# Fitting an antibody Fv to a charged face of acyl-CoA synthetase

This site on an acyl-CoA synthetase from Actinomycetes posed a problem of mixed chemistry. An exposed strand and a helix offered nonpolar carbon, but acidic and basic side chains lay close by. A binder had to cover the greasy parts without stranding a charge or meeting one of the same sign.

Target sequence: MASREVEDAVYTHPDVAEVAVIGTPDDKWIEAITAVVVLREDAAGVTPDGLIAHVKERIAPFKVPKQVVFVDELPRNQSGKLLKRELRATL

Starting Fv: VH: QVQLVQSGAEVKKPGASVKLSCKASGYKKHFLKIHWVRQAPGQSLEWLGWIFFPIDKTQYSQKFQDRVTITRDTSARTSYMELSSLRSGDTAVYFCARDNPENLTGIFAYWGKGTLVTVSS VL: DIQMTQSPDSLAVSLGERATINCKSSQSLYDDEYDLNYLAWYQQKPGQPPKVLIYWASNRASGVPDRFSASGSGTDFTLTISSLQAADVAVYYCHQFLSVQLTFGQGTKVEIK

Here is the predicted structure of the unmutated complex.
């Protein structure tokens, strides 16, 4: 799964608490790859470009997110399932 | 916790514009999405649009898109809604609201108190 | 746009009796990817903003009393107050959030008979 592979690369950053990747080839809506990231509370100095640079060192260039967006929480249903539909609708 | 503090009541004449504000207080890191919703006296709720602060992206109600502009000031943690070409039918209480990502976007878990806008000649 | 129609427009119910409010959408609100219906119910008392009662058609929000329940799927949804209390006098709205164009029902006013 392309989105999981990108998510795994983002997760290697020590300040990342949660991530959801949209816009990958296995997505219903193929746009620019976007990583939506929740940072750890003690994170400092992390920028979207810095995180893109981090990921660029770890996966194939065409899989690197074009955009990183920081949010406080990811949209989930009551069972904890990530609602990527909401991310696609907002981004 | 998140609180939504709205600007005070406005009285306007037909043809004028109004710009309302909604400040999200108690929030320290990142804003999510702020909706604007209005309610005319004795009427139902009408969604006007939303703004997503991180990327300054907006979505507007088709009914209002020609007259509504929603903006943000990230440093002030404030959304603004401007409605132009006012008419008596625009008399309403204007709310800002925030969805709760844990439960879902589009469900308005947090509401401001609302701002009354009165349009009279 | 998805039109939301509530019935009745107003409802008078004796204290302790059941109140039932119906909501019909012009299109299905069911998303089979997530097995969810994109329907919420709000309560609004005079001079106050709305308060969410039910989300996902049937899930009671935190702090909402057990006498409130909801069911339905697709285009037909129901909110039930099993034993009406004085605090339940309010206007109730259904709300769809499947479409990018968010819409509300016209409201149902609940009063004590």
């Amino acid at each position: 799964m392309a989105s999981r592979e990108v998510e795994d690369a983002v997760y290697t950053h020590p300040d990342v608490a949660e991530v959801a990747v949209i816009g990958t080839p296995d997505d219903k809506w193929i746009e620019a790859i976007t990583a939506v990231v929740v940072l750890r509370e003690d994170a400092a100095g992390v920028t979207p470009d810095g995180l893109i640079a981090h990921v660029k060192e770890r996966i194939a260039p065409f899989k690197v997110p074009k955009q990183v967006v920081f949010v406080d929480e990811l949209p989930r249903n009551q069972s904890g399932k990530l609602l990527k539909r909401e991310l696609r609708a907002t981004l | 916790q998140v609180q939504l503090v709205q600007s005070g009541a406005e009285v306007k004449k037909p043809g004028a514009s109004v710009k309302l504000s909604c400040k999200a207080s108690g929030y320290k890191k990142h804003f999510l999405k702020i909706h604007w919703v209005r309610q005319a006296p004795g009427q139902s709720l009408e969604w006007l649009g939303w703004i997503f602060f991180p990327i300054d992206k907006t979505q507007y109600s088709q009914k209002f898109q020609d007259r509504v502009t929603i903006t943000r000031d990230t440093s002030a943690r404030t959304s603004y809604m401007e409605l132009s070409s006012l008419r008596s039918g625009d008399t309403a209480v204007y709310f800002c609201a925030r969805d709760n990502p844990e439960n879902l976007t589009g469900i308005f878990a947090y509401w401001g108190k609302g701002t009354l806008v009165t349009v009279s000649s | 746009d998805i039109q939301m129609t509530q019935s009745p427009d107003s409802l008078a119910v004796s204290l302790g009796e059941r109140a039932t409010i119906n909501c019909k959408s012009s299109q299905s609100l069911y998303d089979d990817e997530y097995d969810l219906n994109y329907l919420a119910w709000y309560q609004q008392k005079p001079g106050q903003p709305p308060k969410v009662l039910i989300y996902w058609a049937s899930n009671r929000a935190s702090g909402v009393p057990d006498r409130f329940s909801a069911s339905g799927s697709g285009t037909d949804f129901t909110l039930t107050i099993s034993s009406l209390q004085a605090a339940d006098v309010a206007v109730y709205y259904c709300h769809q959030f499947l479409s990018v164009q968010l819409t509300f029902g016209q409201g149902t006013k609940v009063e004590i008979k």

All structures and binding effects here were computed, and none was measured. Numbering runs sequentially along each chain, without an antibody scheme. Binder residues are marked VH or VL, and unmarked residues belong to the target. A script made each candidate from the running best.

## VL Trp56Val

According to the structural model, VL Trp56Val decreased binding. The tryptophan, in CDR-L2, had rested against Leu83, and the candidate gave no reliable pose. Valine was probably too short to replace a broad ring against that leucine.

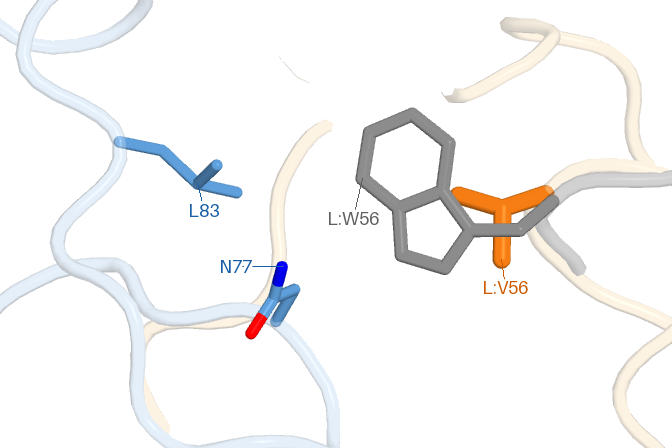
VL Trp56Val on the earlier pose near Asn77 and Leu83, with the old side chain gray, the new one orange and target residues blue. The close-ups each come from a single predicted structure, whose polar contacts are dashed; the text follows the consensus of the predictions, so the two can differ.

## VH Asn103Glu and VL Leu36Phe

With VH Asn103Glu and VL Leu36Phe in place, the binder was predicted to fall far below the running best. The CDR-H3 asparagine had only grazed Arg76, and the CDR-L1 leucine Asn77 and Leu83. No dependable pose emerged, and such faint contacts did not explain the loss.

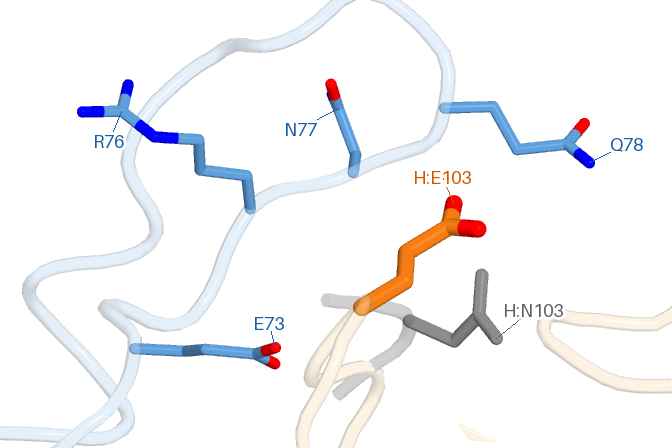
VH Asn103Glu on the earlier pose, with Glu73, Arg76, Asn77 and Gln78.

## VH Trp50Phe and VH Phe52Tyr

For VH Trp50Phe with VH Phe52Tyr, predicted affinity dropped sharply. Both original CDR-H2 rings had lain against Thr90, with VH Phe52 also covering Val69 and Leu91. The model could not place the candidate with confidence. A smaller ring or an added hydroxyl may have spoiled this largely nonpolar fit.

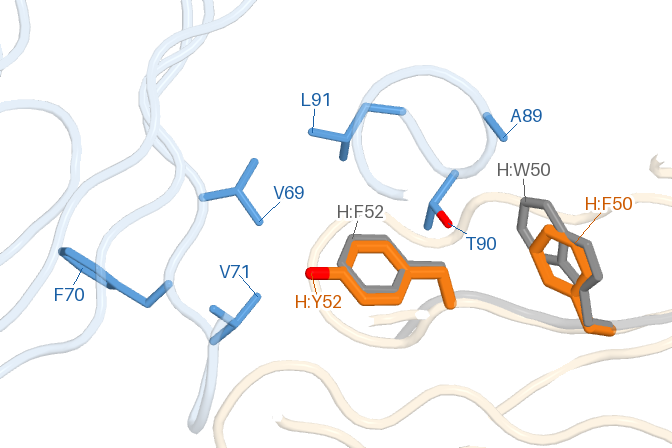
VH Trp50Phe and VH Phe52Tyr on the earlier pose, with Val69, Thr90 and Leu91.

## VH Lys33Leu and VL Leu98Gln

The variant carrying VH Lys33Leu and VL Leu98Gln bound far worse in the model. The CDR-H1 lysine had hydrogen-bonded to Thr90, while the CDR-L3 leucine had touched Arg85 and bonded to it through its backbone. No trustworthy pose remained. Leucine cannot replace the lysine's hydrogen bond, though either substitution could have been responsible.

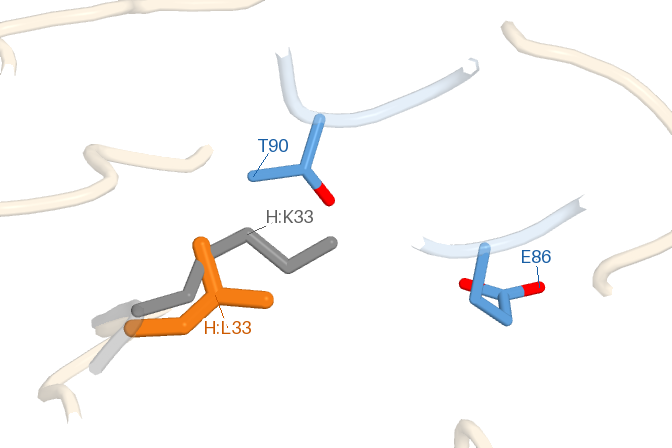
VH Lys33Leu on the earlier pose, with Glu86 and Thr90.

## VL Tyr34Asp and VL Asn59Asp

The model indicated that VL Tyr34Asp with VL Asn59Asp left binding about the same. The CDR-L1 tyrosine had spanned Lys81, Leu83 and Arg85 and hydrogen-bonded to the backbone of Lys84 and Arg85. Aspartate kept only Leu83. In CDR-L2, VL Asp59 lost the asparagine's hydrogen bond to Gln78.

Negative charge near a basic patch may have offset these losses. Neither substitution was kept, so the starting design remained the running best.

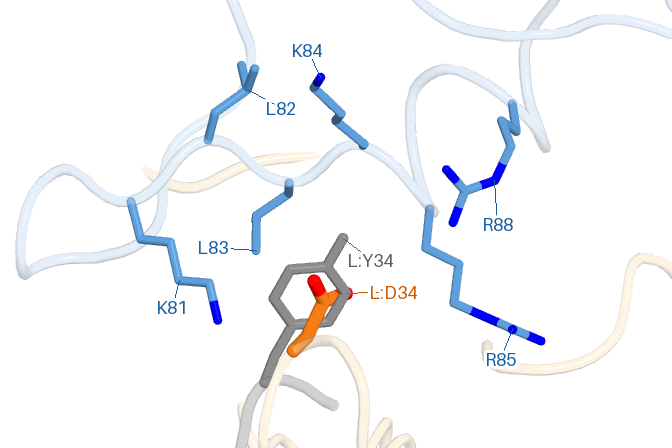
VL Tyr34Asp beside Lys81, Leu83, Lys84 and Arg85.

## VH Pro54Asp and VH Glu102Lys

With VH Pro54Asp and VH Glu102Lys, the binder was expected to underperform the running best. The CDR-H2 proline had brushed Val69 and Phe70, and the CDR-H3 glutamate had leaned on Glu73. The candidate's pose was uncertain, leaving no contacts to compare.

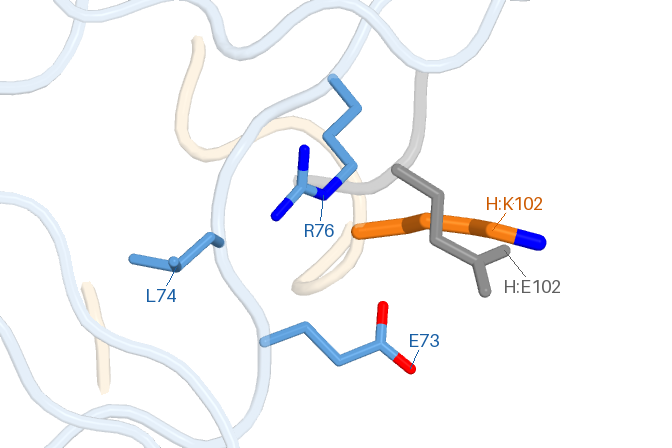
VH Glu102Lys near Glu73, Leu74 and Arg76.

## VH Glu102Lys

For VH Glu102Lys alone, predicted affinity improved, and this candidate became the running best. Lysine stayed against Glu73 and added a hydrogen bond to it from its own backbone. Removing an acid from beside another acid plausibly helped, although no salt bridge appeared.

The result implicated VH Pro54Asp in the previous loss, perhaps because it put a charge beside nonpolar residues or loosened the loop.

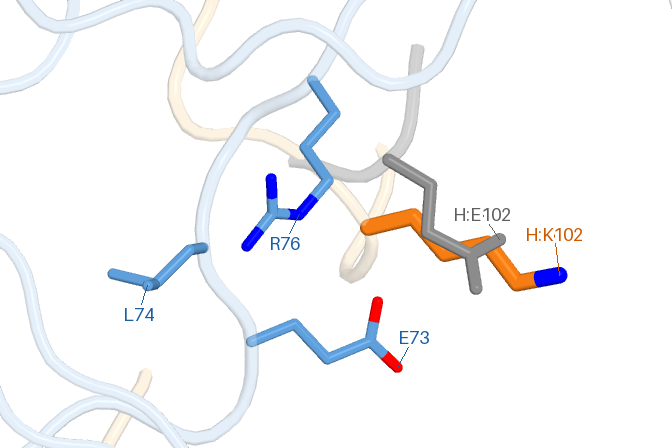
VH Glu102Lys with Glu73, Leu74 and Arg76.

## VH His30Tyr and VL Tyr34Asp

The variant with VH His30Tyr and VL Tyr34Asp was computed to bind better, and both substitutions were carried forward. In CDR-H1, histidine had covered Phe70 and Val71. Tyrosine extended this to Leu39 and Asp72 and made a backbone hydrogen bond to Asp72. VL Asp34 again kept only Leu83, while nearby VL Glu33 gained a salt bridge with Arg88.

Broader coverage of the strand was a plausible cause, but neither substitution was tested alone.

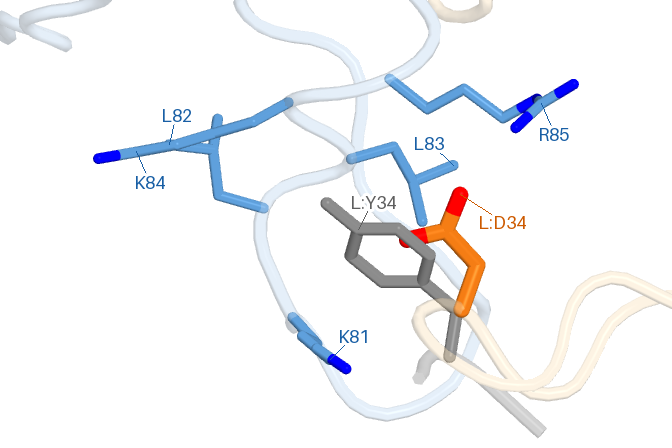
VL Tyr34Asp with Lys81, Leu83, Lys84 and Arg85.

## VH Lys28Thr and VH Leu104Phe

According to the model, VH Lys28Thr with VH Leu104Phe greatly increased binding, giving a new running best. In CDR-H3, the leucine had made no lasting contact. Phenylalanine settled against Pro75 and Arg76, with a backbone-to-backbone hydrogen bond to Arg76. Aromatic faces suit proline rings and the aliphatic stem of arginine.

In CDR-H1, threonine gave up the lysine's salt bridge with Glu73 and only skimmed Asp72. The pose shifted, bringing VH Tyr27 onto Glu73 and VH Lys29 against Asp72, while VH Tyr30 left Phe70 and Val71. The pairing left each substitution's share unresolved.

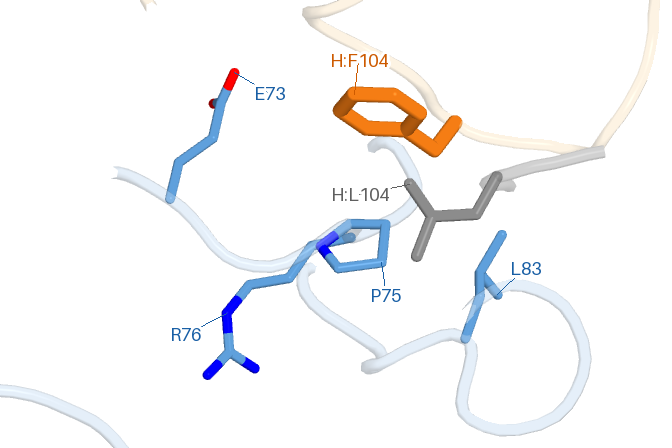
VH Leu104Phe with Glu73, Pro75, Arg76 and Leu83, the old binder overlaid on the new pose.

## VL Tyr38Gln

With VL Tyr38Gln in place, the binder was predicted to trail the running best. The CDR-L1 tyrosine had lain against Arg85, which glutamine scarcely reached, suggesting that the arginine favored a flat ring. CDR-H1 also slid back toward its earlier arrangement, with VH Tyr27 leaving Glu73 and VH Tyr30 returning to Phe70 and Val71.

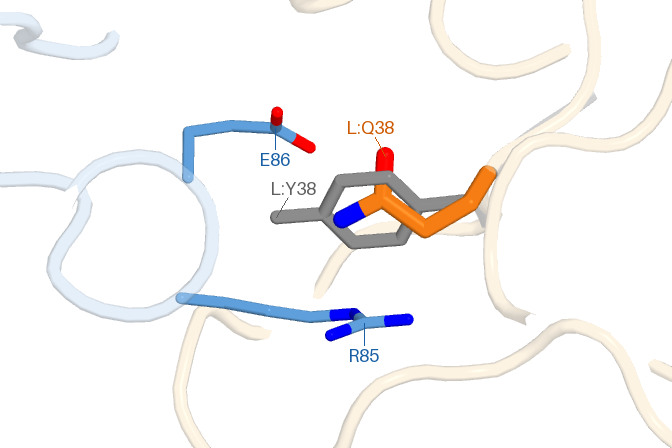
VL Tyr38Gln with Arg85 and Glu86, the old binder overlaid on the new pose.

## VL Asp34Arg and VL Tyr38Lys

For VL Asp34Arg with VL Tyr38Lys, computed affinity diminished. The aspartate had been at the fringe of Lys81 and Arg85. Arginine reached Leu83, and both new side chains formed salt bridges with Glu86. However, the ring against Arg85 was gone and CDR-H1 slid back again. The new ion pairs apparently did not repay those losses, or the cost of positive charge near a basic patch.

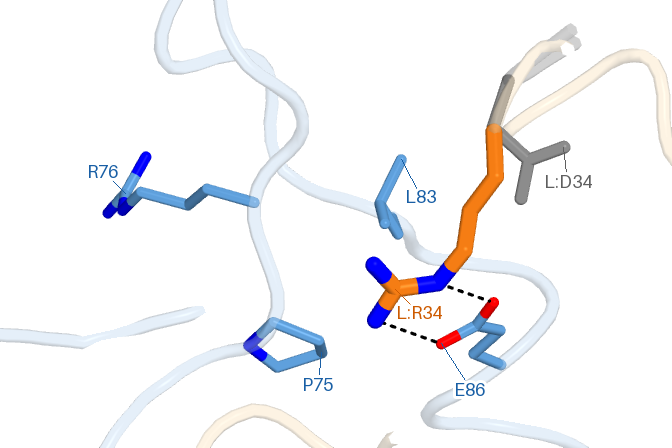
VL Asp34Arg with Pro75, Arg76, Leu83 and Glu86, the old binder overlaid on the new pose.

## VH Lys102Ser and VH Asn103Phe

The VH Lys102Ser and VH Asn103Phe variant bound worse in the model. The lysine by now only brushed Gln78, and serine gained hydrogen bonds to Glu73. The asparagine, though, had nestled against Asn77 and Gln78 and bonded to the Gln78 backbone, whereas phenylalanine merely grazed Pro75 and Arg76. That lost polar fit may have mattered, as may the same CDR-H1 shift.

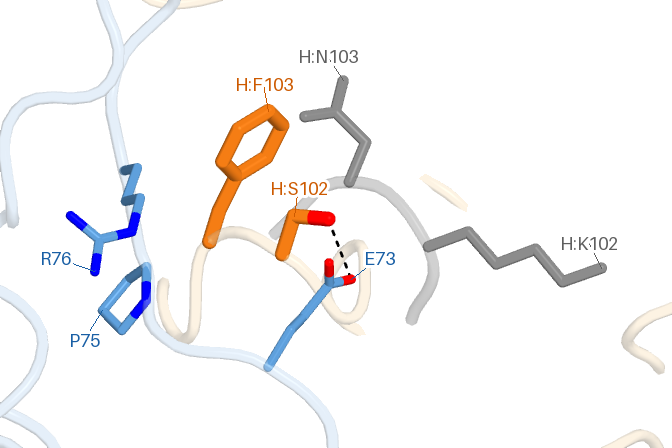
VH Lys102Ser and VH Asn103Phe with Glu73, Pro75 and Arg76, the old binder overlaid on the new pose.

## VL Leu98Val

The model suggested that VL Leu98Val left binding essentially unaffected, and leucine was kept. Both residues hydrogen-bonded to Arg85 through their backbone, which probably explained why a shorter nonpolar side chain was tolerated.

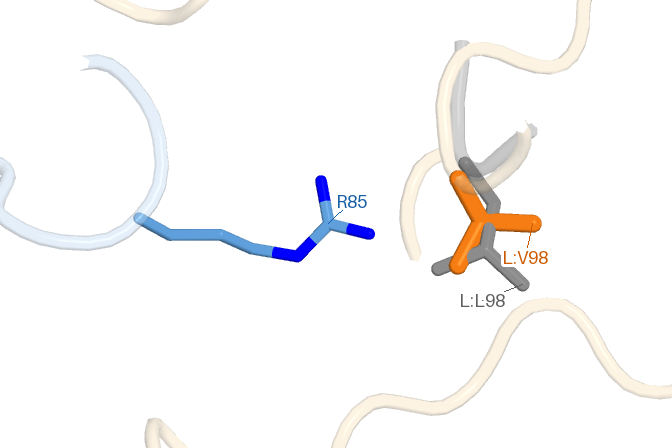
VL Leu98Val beside Arg85.

## VH Phe52Leu

With VH Phe52Leu, the binder was expected to underperform the running best. Phenylalanine had covered Thr90 and Leu91, but leucine held only Leu91, and CDR-H1 shifted back once more. Being nonpolar seemed insufficient here without the ring's breadth.

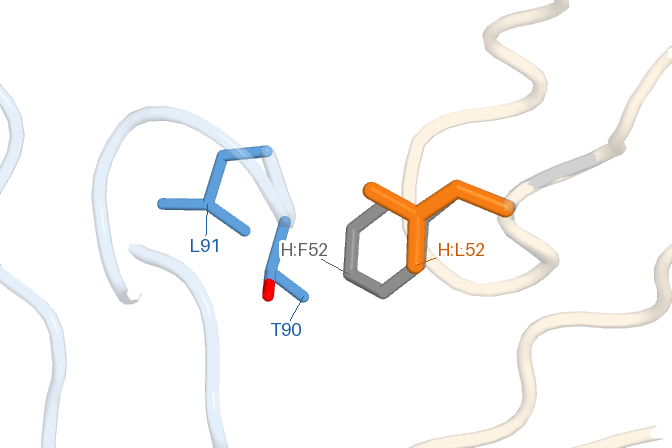
VH Phe52Leu with Thr90 and Leu91, the old binder overlaid on the new pose.

## VH Lys33Thr

For VH Lys33Thr, predicted affinity fell steeply. In the running best, lysine formed a salt bridge with Glu86 and a hydrogen bond to Thr90. Threonine kept neither, and VH Ile55 lost its contact with Leu91. The position appeared to need length and a charged tip, consistent with the earlier candidate carrying leucine there.

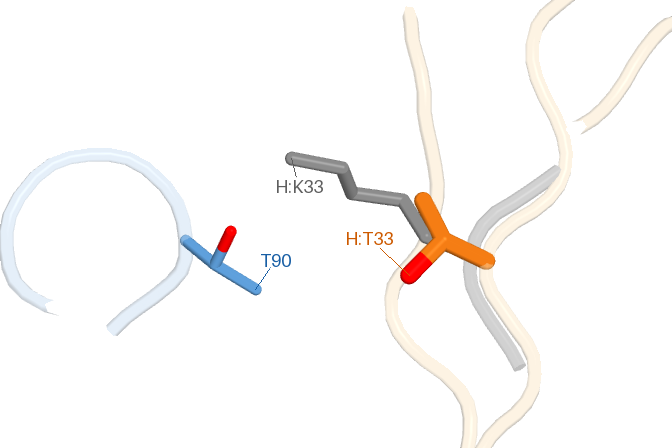
VH Lys33Thr beside Thr90, the old binder overlaid on the new pose.

## VH Phe104Gln

The VH Phe104Gln variant was computed to bind far worse. Glutamine found no stable contact, losing the fit against Pro75 and Arg76 along with the backbone hydrogen bond, and CDR-H1 slid back. Since leucine had not engaged either, the aromatic ring probably held this loop against the target.

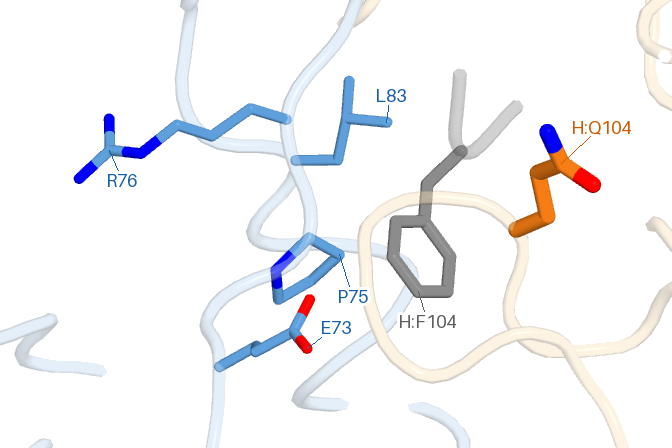
VH Phe104Gln with Glu73, Pro75, Arg76 and Leu83.

## VH Phe31Tyr and VH Asn103Ile

According to the model, VH Phe31Tyr with VH Asn103Ile left binding roughly unchanged, and neither was adopted. The CDR-H1 phenylalanine had touched Val71, Glu73, Pro75 and Leu87, while tyrosine retained only the backbone hydrogen bond to Asp72. Isoleucine lost the asparagine's hold on Asn77 and Gln78.

The pose shifted, taking VH Tyr27 off Glu73 and bringing VH Thr28 onto Asp72 and VH Tyr30 onto Phe70. These contacts did not readily explain the tie, which cautioned against blaming earlier losses on CDR-H1 movement alone.

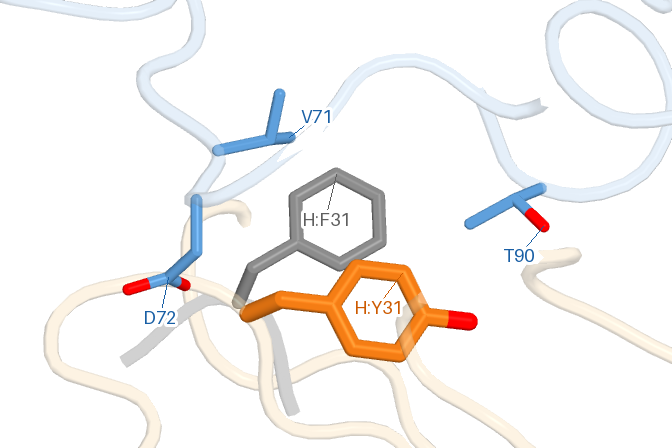
VH Phe31Tyr with Val71, Asp72 and Thr90, the old binder overlaid on the new pose.

## VH Tyr30Thr and VL Tyr38Asp

With VH Tyr30Thr and VL Tyr38Asp in place, the binder was predicted to lag far behind the running best. The pose moved, and threonine lacked VH Tyr30's backbone hydrogen bond to Asp72. Aspartate replaced VL Tyr38's ring contact on Arg85 with a salt bridge, but it also sat close to Glu86. Repulsion there may have contributed, as may the loss of either ring.

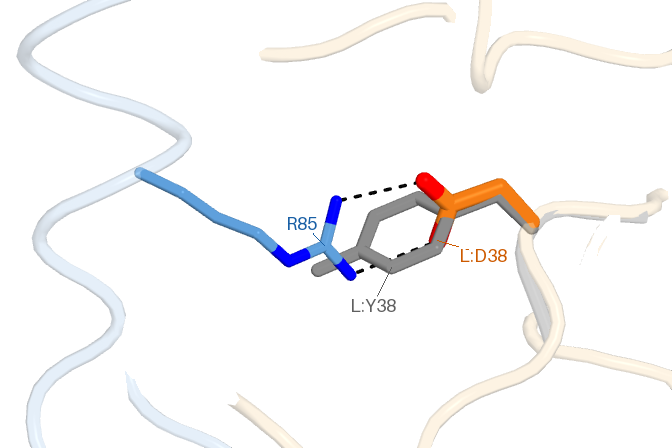
VL Tyr38Asp beside Arg85, the old binder overlaid on the new pose.

## What the predictions favored at this site

The best design combined VH Lys28Thr, VH His30Tyr, VH Glu102Lys, VH Leu104Phe and VL Tyr34Asp. It had a confidently modelled interface and was predicted to bind far better than the start.

Final Fv: VH: QVQLVQSGAEVKKPGASVKLSCKASGYTKYFLKIHWVRQAPGQSLEWLGWIFFPIDKTQYSQKFQDRVTITRDTSARTSYMELSSLRSGDTAVYFCARDNPKNFTGIFAYWGKGTLVTVSS VL: DIQMTQSPDSLAVSLGERATINCKSSQSLYDDEDDLNYLAWYQQKPGQPPKVLIYWASNRASGVPDRFSASGSGTDFTLTISSLQAADVAVYYCHQFLSVQLTFGQGTKVEIK

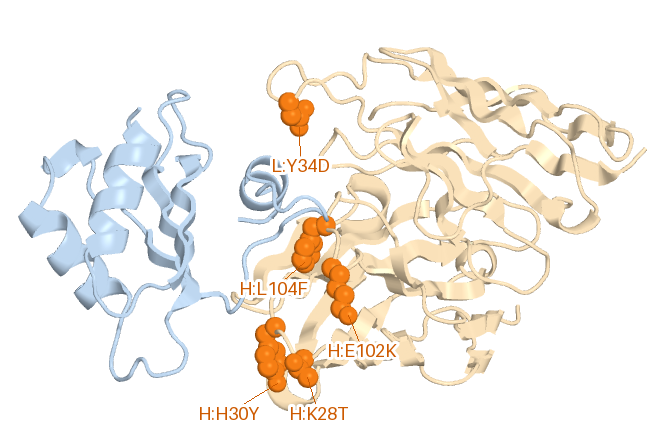
The final complex, with the target pale blue, the binder pale orange and side chains that differ from the start as orange spheres.

The predictions favored aromatic rings at VH 104 against Pro75 and Arg76, at VH 52 across Thr90 and Leu91, and at VL 38 against Arg85. They also favored the long, charged VH Lys33 reaching Glu86 and Thr90. Single substitutions at each of these positions weakened predicted binding.

Around that core, CDR-H1 met Asp72 and Glu73, VH Trp50 touched Thr90, and the acidic VL Asp31 and VL Glu33 paired with Arg85 and Arg88, though these contacts were not tested in isolation. Lysine was preferred to glutamate at VH 102, while VL 98, bonding through its backbone, accepted leucine or valine.

The predictions argued against shrinking the key rings, shortening VH Lys33 or putting an acid at VH 54. They also argued against giving up a ring for an ion pair: with Arg85 and Glu86 side by side, a charge attracted to one risks repulsion from the other.